Shaping a nanobody against head decoration protein D

A lone tyrosine stood out among the mostly small or aliphatic residues of the binding site on the target, bacteriophage lambda head decoration protein D from Hyphomicrobiales. All structures and binding outcomes described here were computed, not measured.

Target sequence: MGAIGITPVSVTIANGTSLSAAAPLGDSVLTGIAMPAAWDAAGLSFQVSADGGATWGEMQSISAVVSVTAALGQYIALDPAIWRGINMIKVRSGTAAAPVAQTADRVLTLVTKRMI

Starting nanobody: QVQLQESGGGLVQPGGSLRLSCAASGFSLSEFESSWVRQAPGEGREWVSSINAYDGKTYYDDSVKGRFTIARDNVKNTLYLLMDSLKSDDTAVYYCTTFFVEEDTDEVKRVWGQGTQVTVSS

Modelled complex:
Amino acid sequence: MGAIGITPVSVTIANGTSLSAAAPLGDSVLTGIAMPAAWDAAGLSFQVSADGGATWGEMQSISAVVSVTAALGQYIALDPAIWRGINMIKVRSGTAAAPVAQTADRVLTLVTKRMI
Amino acid sequence: QVQLQESGGGLVQPGGSLRLSCAASGFSLSEFESSWVRQAPGEGREWVSSINAYDGKTYYDDSVKGRFTIARDNVKNTLYLLMDSLKSDDTAVYYCTTFFVEEDTDEVKRVWGQGTQVTVSS
């Protein structure tokens, strides 16, 4: 049985790259990421847009870059409040300073939800 | 009870074909990416193929591209891996895996099957 109000959205980090294409969040917030069953060891970081992709910035919370530890097969729960006002996202393996190229296509599932 | 159960493995000669099945119970396969992963003796787990839940796009490791086909039947709630032109390097235990939403908690969890052995030998 599927969950009511949860909307999965897939992004791909292509073989040999570290940054996904843009994915829309629309009016929803990111609540978690379902990691693929294979993954070259790396954390995740994010580029975000609040204006429909016209401008992009590194996701930050209180002057620190948002990043998360990620491993193959994990579900990563995220604080949905930090994603308010963000309507597009790109996911990076590694950090902006130290990106990690993946050795195959990696499909990550962004779990989104409208806030109650 | 949430469960994935693989079947269809066996002994096959090089160049042969097999169809693996992965029956899901207690949840629907349609919401998250479903994947096949394999593990040869003494090796780590190796991703083989995935099918995206939303748009049905399929993805393959380079070592199996053109030989293997992943498919999902949402009516039968079953994931398949059609394996053609099998090689000795394909010998492994094959697992299916996906996520489900636990109804009582709304938590997203990964579930794995028990595995099915594929042996390719001359």

Numbering runs sequentially along each chain, not by an antibody scheme, and residues are the binder's unless marked as the target's. That tyrosine, target Y75, lay against F99 and V108 of CDR3, while R110 hydrogen-bonded to the target backbone. F32 of CDR1 covered target T109 and V111, and N52 and Y59 of CDR2 added further contacts. Each design was built on the best so far, called the reference, which at first was the starting nanobody.

E33Y/N52F/V101F was disfavored by the calculation. N52 had hydrogen-bonded to target S10, which a phenylalanine side chain cannot do, while E33 had only grazed the target and V101 had no lasting contact. The variant could not be placed reliably, so a lost bond and aromatic crowding were only possible explanations.

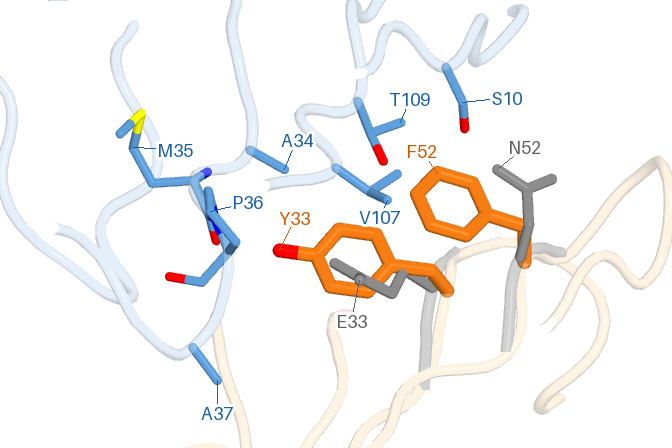
E33Y and N52F overlaid on the reference pose near target S10, P36 and T109, with old side chains gray, new ones orange and target residues blue. Each close-up shows one of several predicted models, with close polar atoms joined by dashes; the description keeps to bonds found in a majority of the models.

N52L/V101R/R110L underperformed in silico and gave no dependable complex. The leucines removed the polar groups that had bonded to target S10 and to the backbone of target M35 and G73, plausibly leaving those partners unsatisfied.

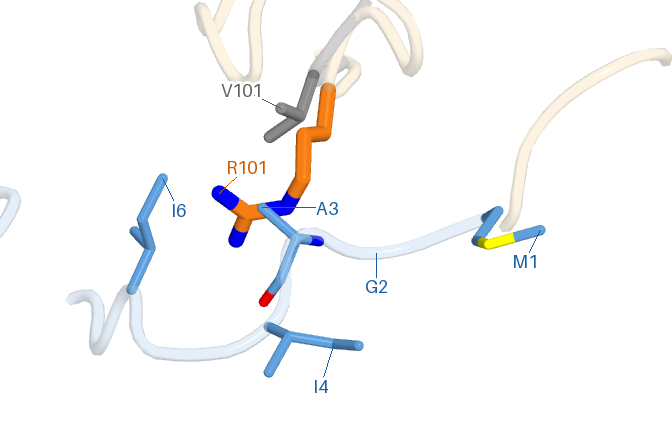
V101R overlaid on the reference pose beside target M1 to I4 and I6.

F32W/R110L was expected to be a weaker binder. Its binding mode was unresolved, but R110's backbone bonds were again forfeited, and tryptophan may have been too large for F32's place on target T109 and V111.

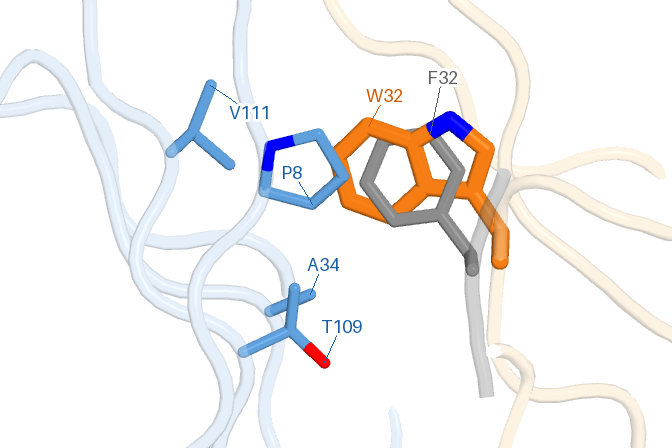
F32W with target P8, A34, T109 and V111.

V101I/E103Y/D106E outperformed the reference in silico and replaced it. None of these CDR3 positions had held a consistent contact. Now I101 rested on target P8, and Y103 lay against target M1 and G2, bonding to the former's backbone. E106 met target I6 and formed a salt bridge with target K113, perhaps because glutamate reaches farther than aspartate. Elsewhere, E33 gained a hydrogen bond to the backbone of target A37, and N52 met target V107. Credit belonged to the set as a whole.

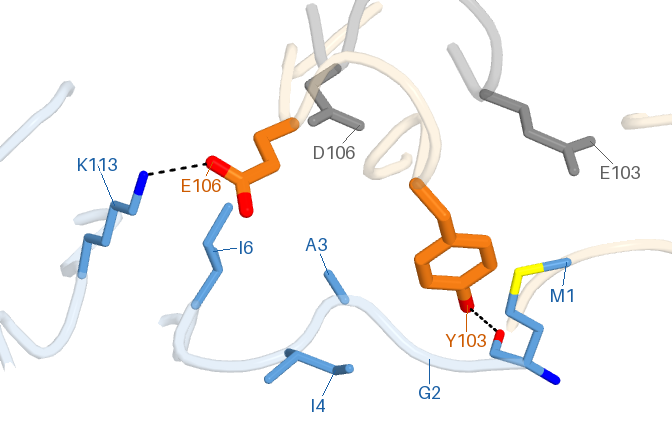
D106E and E103Y with target M1, G2, I6 and K113.

E31W/Y59L came out level in the calculation, so the reference stood. In CDR1, W31 packed against target I6 and P8, where glutamate had made little contact. L59, however, gave up tyrosine's packing on target D105 and V107, and F32 lost target P8. Gains and losses may have cancelled.

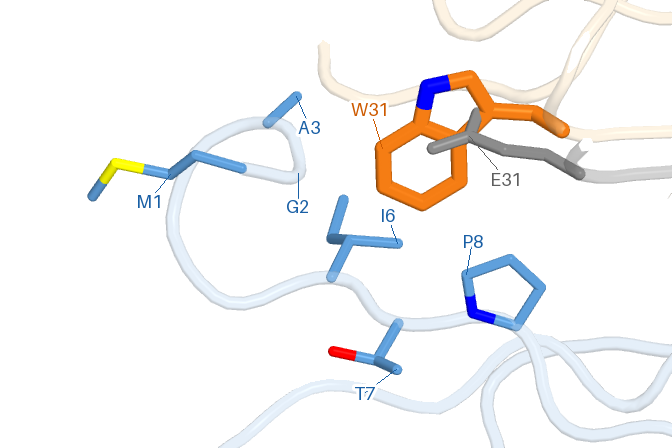
E31W with target I6, T7 and P8.

The calculation strongly disfavored F99I/Y103E, and no credible pose emerged. F99 had nestled against target A34, Q74 and Y75, and Y103 against the start of the target chain. Neither a branched isoleucine nor a charged glutamate was likely to reproduce the packing of a flat ring.

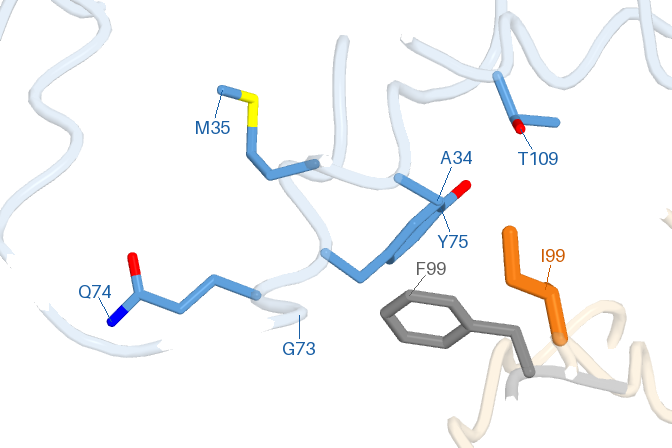
F99I with target A34, Q74 and Y75.

Y59T/E106R was expected to bind more weakly. The short threonine only brushed target D105, whereas tyrosine had covered it and target V107. R106 lost the salt bridge to target K113, whose charge it shared, and skimmed target I4 and I6. A bond regained between R110 and the backbone of target M35 apparently did not compensate.

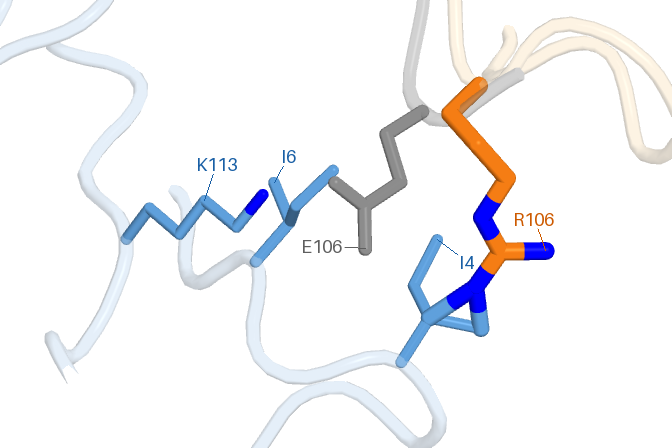
E106R with target I4, I6 and K113.

E33Q/R110N underperformed badly in silico, leaving no trustworthy structure. E33 had packed against target P36 and bonded to the backbone of target A37, and R110 had bonded to that of target G73. Amides can also form hydrogen bonds, so the lost charges or asparagine's shorter reach may have mattered.

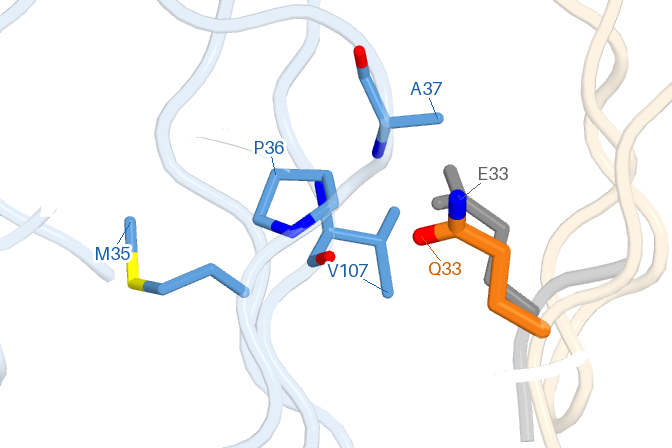
E33Q overlaid on the reference pose near target P36 and A37.

E33M/E106D was expected to be a much weaker binder. Its contacts could not be established, but methionine lacked the carboxylate that had bonded to target A37, and aspartate may have fallen short of target K113.

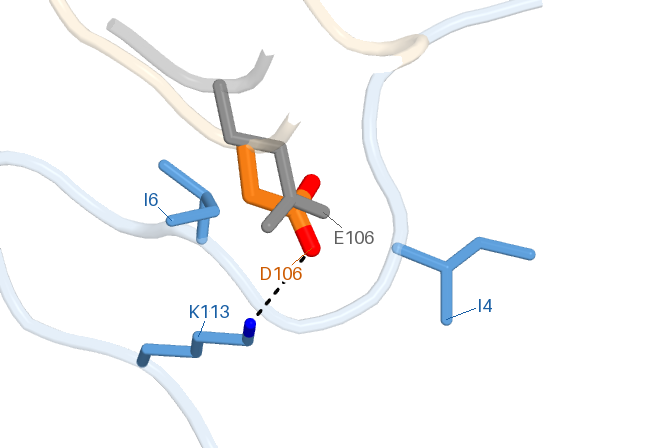
E106D with target I4, I6 and K113.

E106Y/V108K was heavily disfavored by the calculation and had no settled pose. It removed the acidic partner of target K113 and put a charge where valine had lain against target Y75 and V111. Either could have been costly.

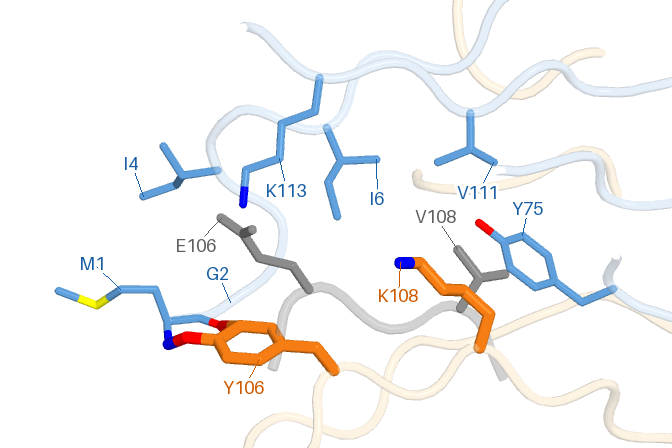
E106Y and V108K with target I6, Y75, V111 and K113.

S28T/S30N was favored by the calculation and became the reference. Neither CDR1 position engaged the target steadily before or after, and Y54 lost its packing on target S10. The contacts did not explain the gain.

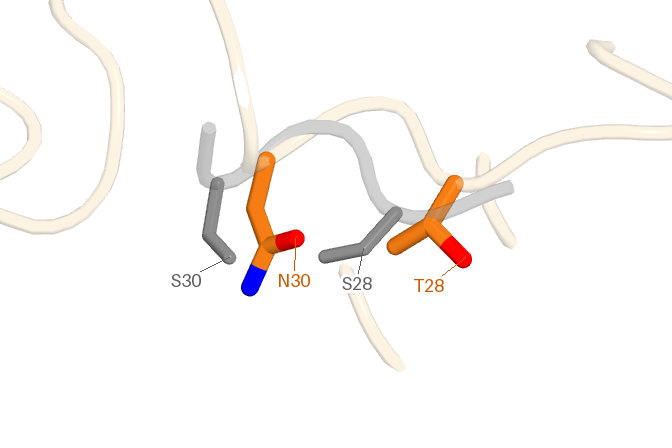
S28T and S30N, with no target residue near enough to draw.

E33I/S50W/Y103S fell far below the new reference in silico. With no reliable complex to inspect, the suspects were the loss of E33's bond to target A37, the loss of Y103's ring from target G2, and a bulky CDR2 tryptophan where serine had just reached target A37.

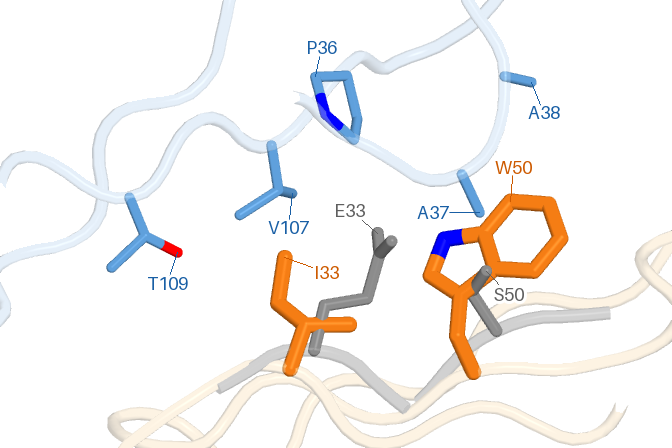
E33I and S50W with target P36, A37 and A38.

Much weaker binding was expected of E33W/F99L, whose placement stayed uncertain. Tryptophan could not accept a backbone hydrogen bond as E33 had, and leucine removed the aromatic ring beside target Y75.

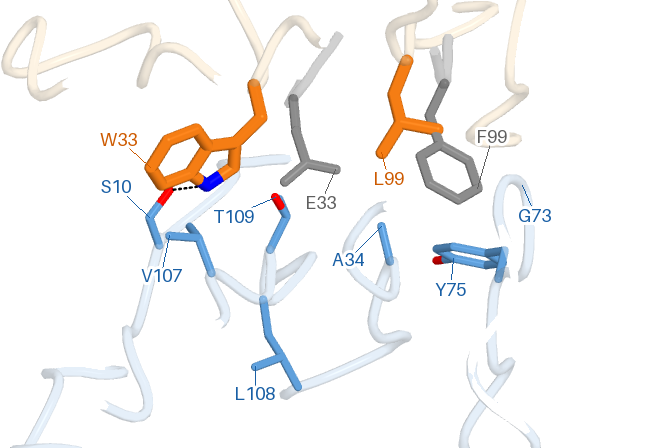
E33W and F99L with target A34, Y75, V107 and T109.

F99L/K109R was strongly disfavored by the calculation, again without a convincing pose. K109 in CDR3 had no regular target contact and arginine preserved its charge, so suspicion fell on the loss of F99's fit against target A34, Q74 and Y75, although that mutation was not isolated.

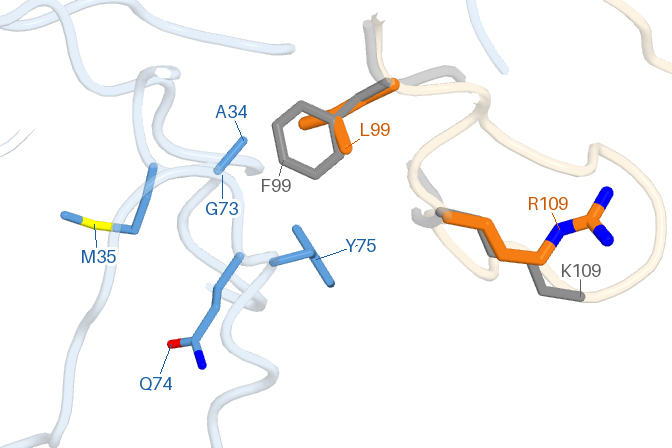
F99L and K109R with target A34, Q74 and Y75.

E31V/Y103E underperformed in silico. V31 sat more fully on target P8 than glutamate had, but E103 merely grazed target I4 where tyrosine had packed on target G2, and N52 lost target V107. These losses seemingly outweighed the new nonpolar contact.

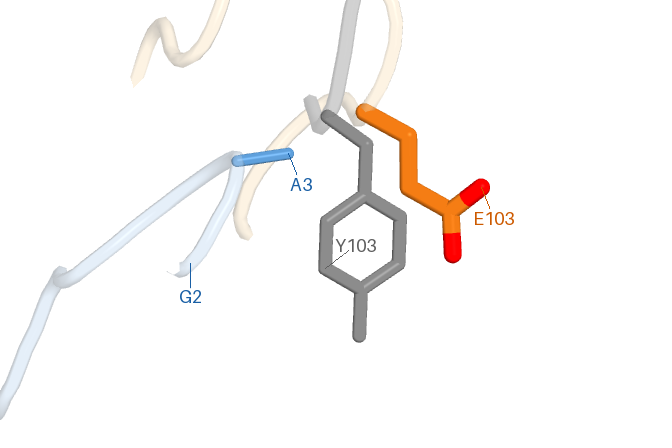
Y103E with target G2 and A3.

F32I/S35G was expected to be a stronger binder and was carried forward. In CDR1, I32 kept target T109 and V111 but released target A34, while G35 dropped serine's faint contact with target A37. The binder shifted: N52 now hydrogen-bonded to target S10 and the backbone of target P8, framework W47 moved from target A37 to target V107, and E33 left target P36 and A37. The smaller side chains may together have allowed a better seating on the target's strands.

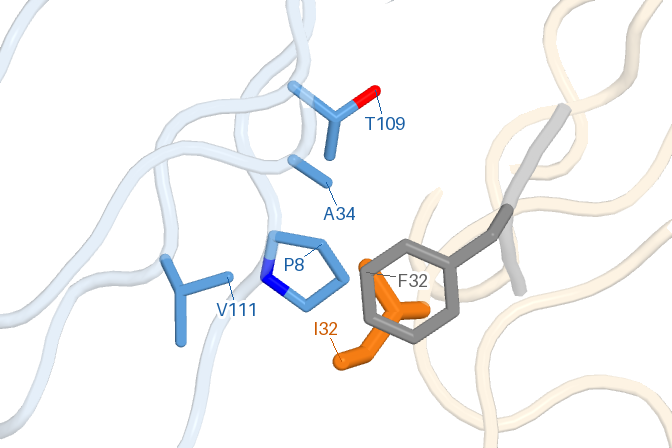
F32I with target P8, A34, T109 and V111.

Y103N/V108T roughly matched the reference in silico and was not kept. N103 lost tyrosine's contact, by then with target A3, while threonine, similar in shape to valine, stayed against target Y75. The ring at 103 appeared dispensable in this pose.

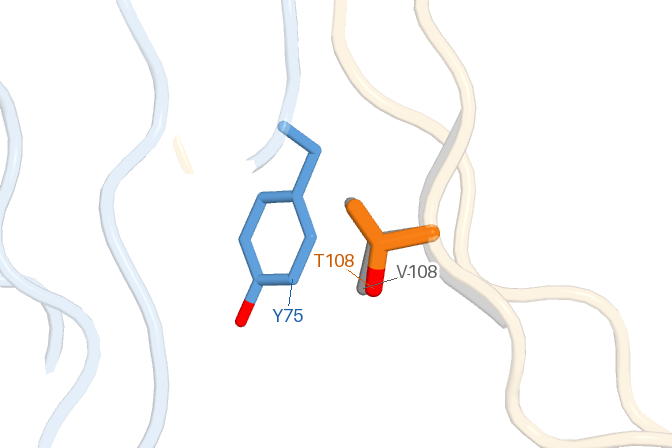
V108T with target Y75.

The calculation sharply disfavored N52S/I101F/V108D and found no dependable arrangement. Serine may have been too short for N52's bonds to target P8 and S10, and aspartate brought a charge to the position facing target Y75. Phenylalanine added bulk where I101 had only skimmed target I6.

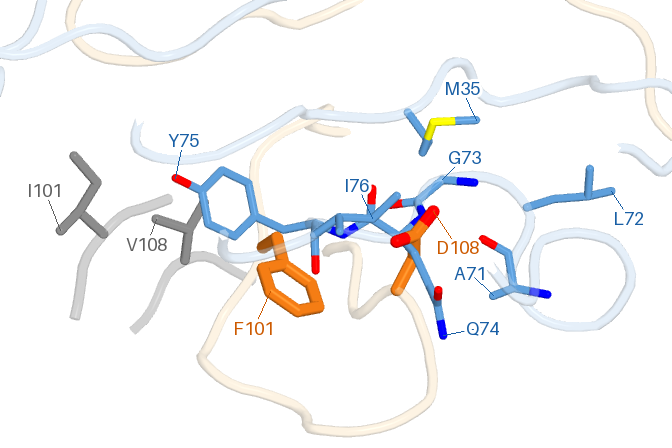
I101F and V108D overlaid on the reference pose near target G73, Q74 and Y75.

E31I/I32F/Y54D was expected to be a far weaker binder. I31, like glutamate, hardly reached target P8, and F32 regained target A34. In CDR2, D54 traded tyrosine's packing on target T7 and P8 for hydrogen bonds to target S10, while N52 lost its bonds to target P8 and S10. W47 moved from target V107 to target A38, and Y59 gained target T12 and D105. The new contacts were apparently worth less than those displaced.

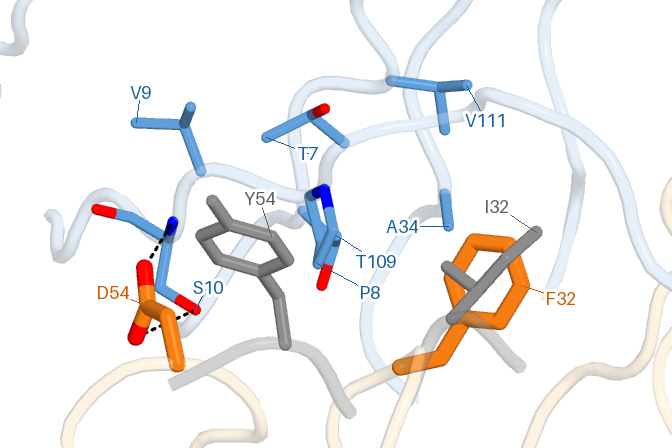
I32F and Y54D with target T7, P8, S10, A34 and V111.

The best design overall carried S28T/S30N/F32I/S35G/V101I/E103Y/D106E. It far outperformed the starting nanobody in silico, and its interface was predicted with confidence.

Final sequence: QVQLQESGGGLVQPGGSLRLSCAASGFTLNEIESGWVRQAPGEGREWVSSINAYDGKTYYDDSVKGRFTIARDNVKNTLYLLMDSLKSDDTAVYYCTTFFIEYDTEEVKRVWGQGTQVTVSS

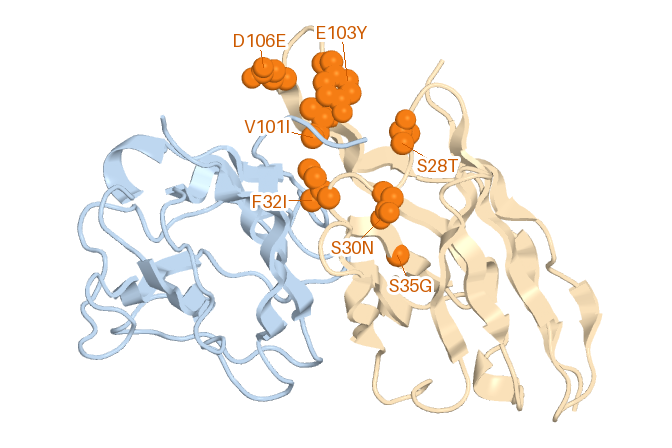
The whole final complex, with the target pale blue, the binder pale orange and side chains that differ from the start as orange spheres.

Because mutations always came in groups, the preferences at single positions remain inferences. The predictions favored an aromatic F99 against target A34 and Y75, with a compact, uncharged residue at 108 beside it. Along the target's strands they favored hydrophobic cover: I32, introduced with G35, on target T109 and V111, Y54 on target T7 and P8, and W47 and Y59 on target V107. The preferred polar anchors were N52, bonding to target P8 and S10, and the long R110, reaching the backbone of target M35 and G73.

The predictions also favored keeping glutamate at 33 and 106, although their earlier polar contacts were not evident in the final interface. They disfavored designs with an aliphatic residue at 99, a charge at 108, an acid at 54 or 103, or a replacement for N52 or R110.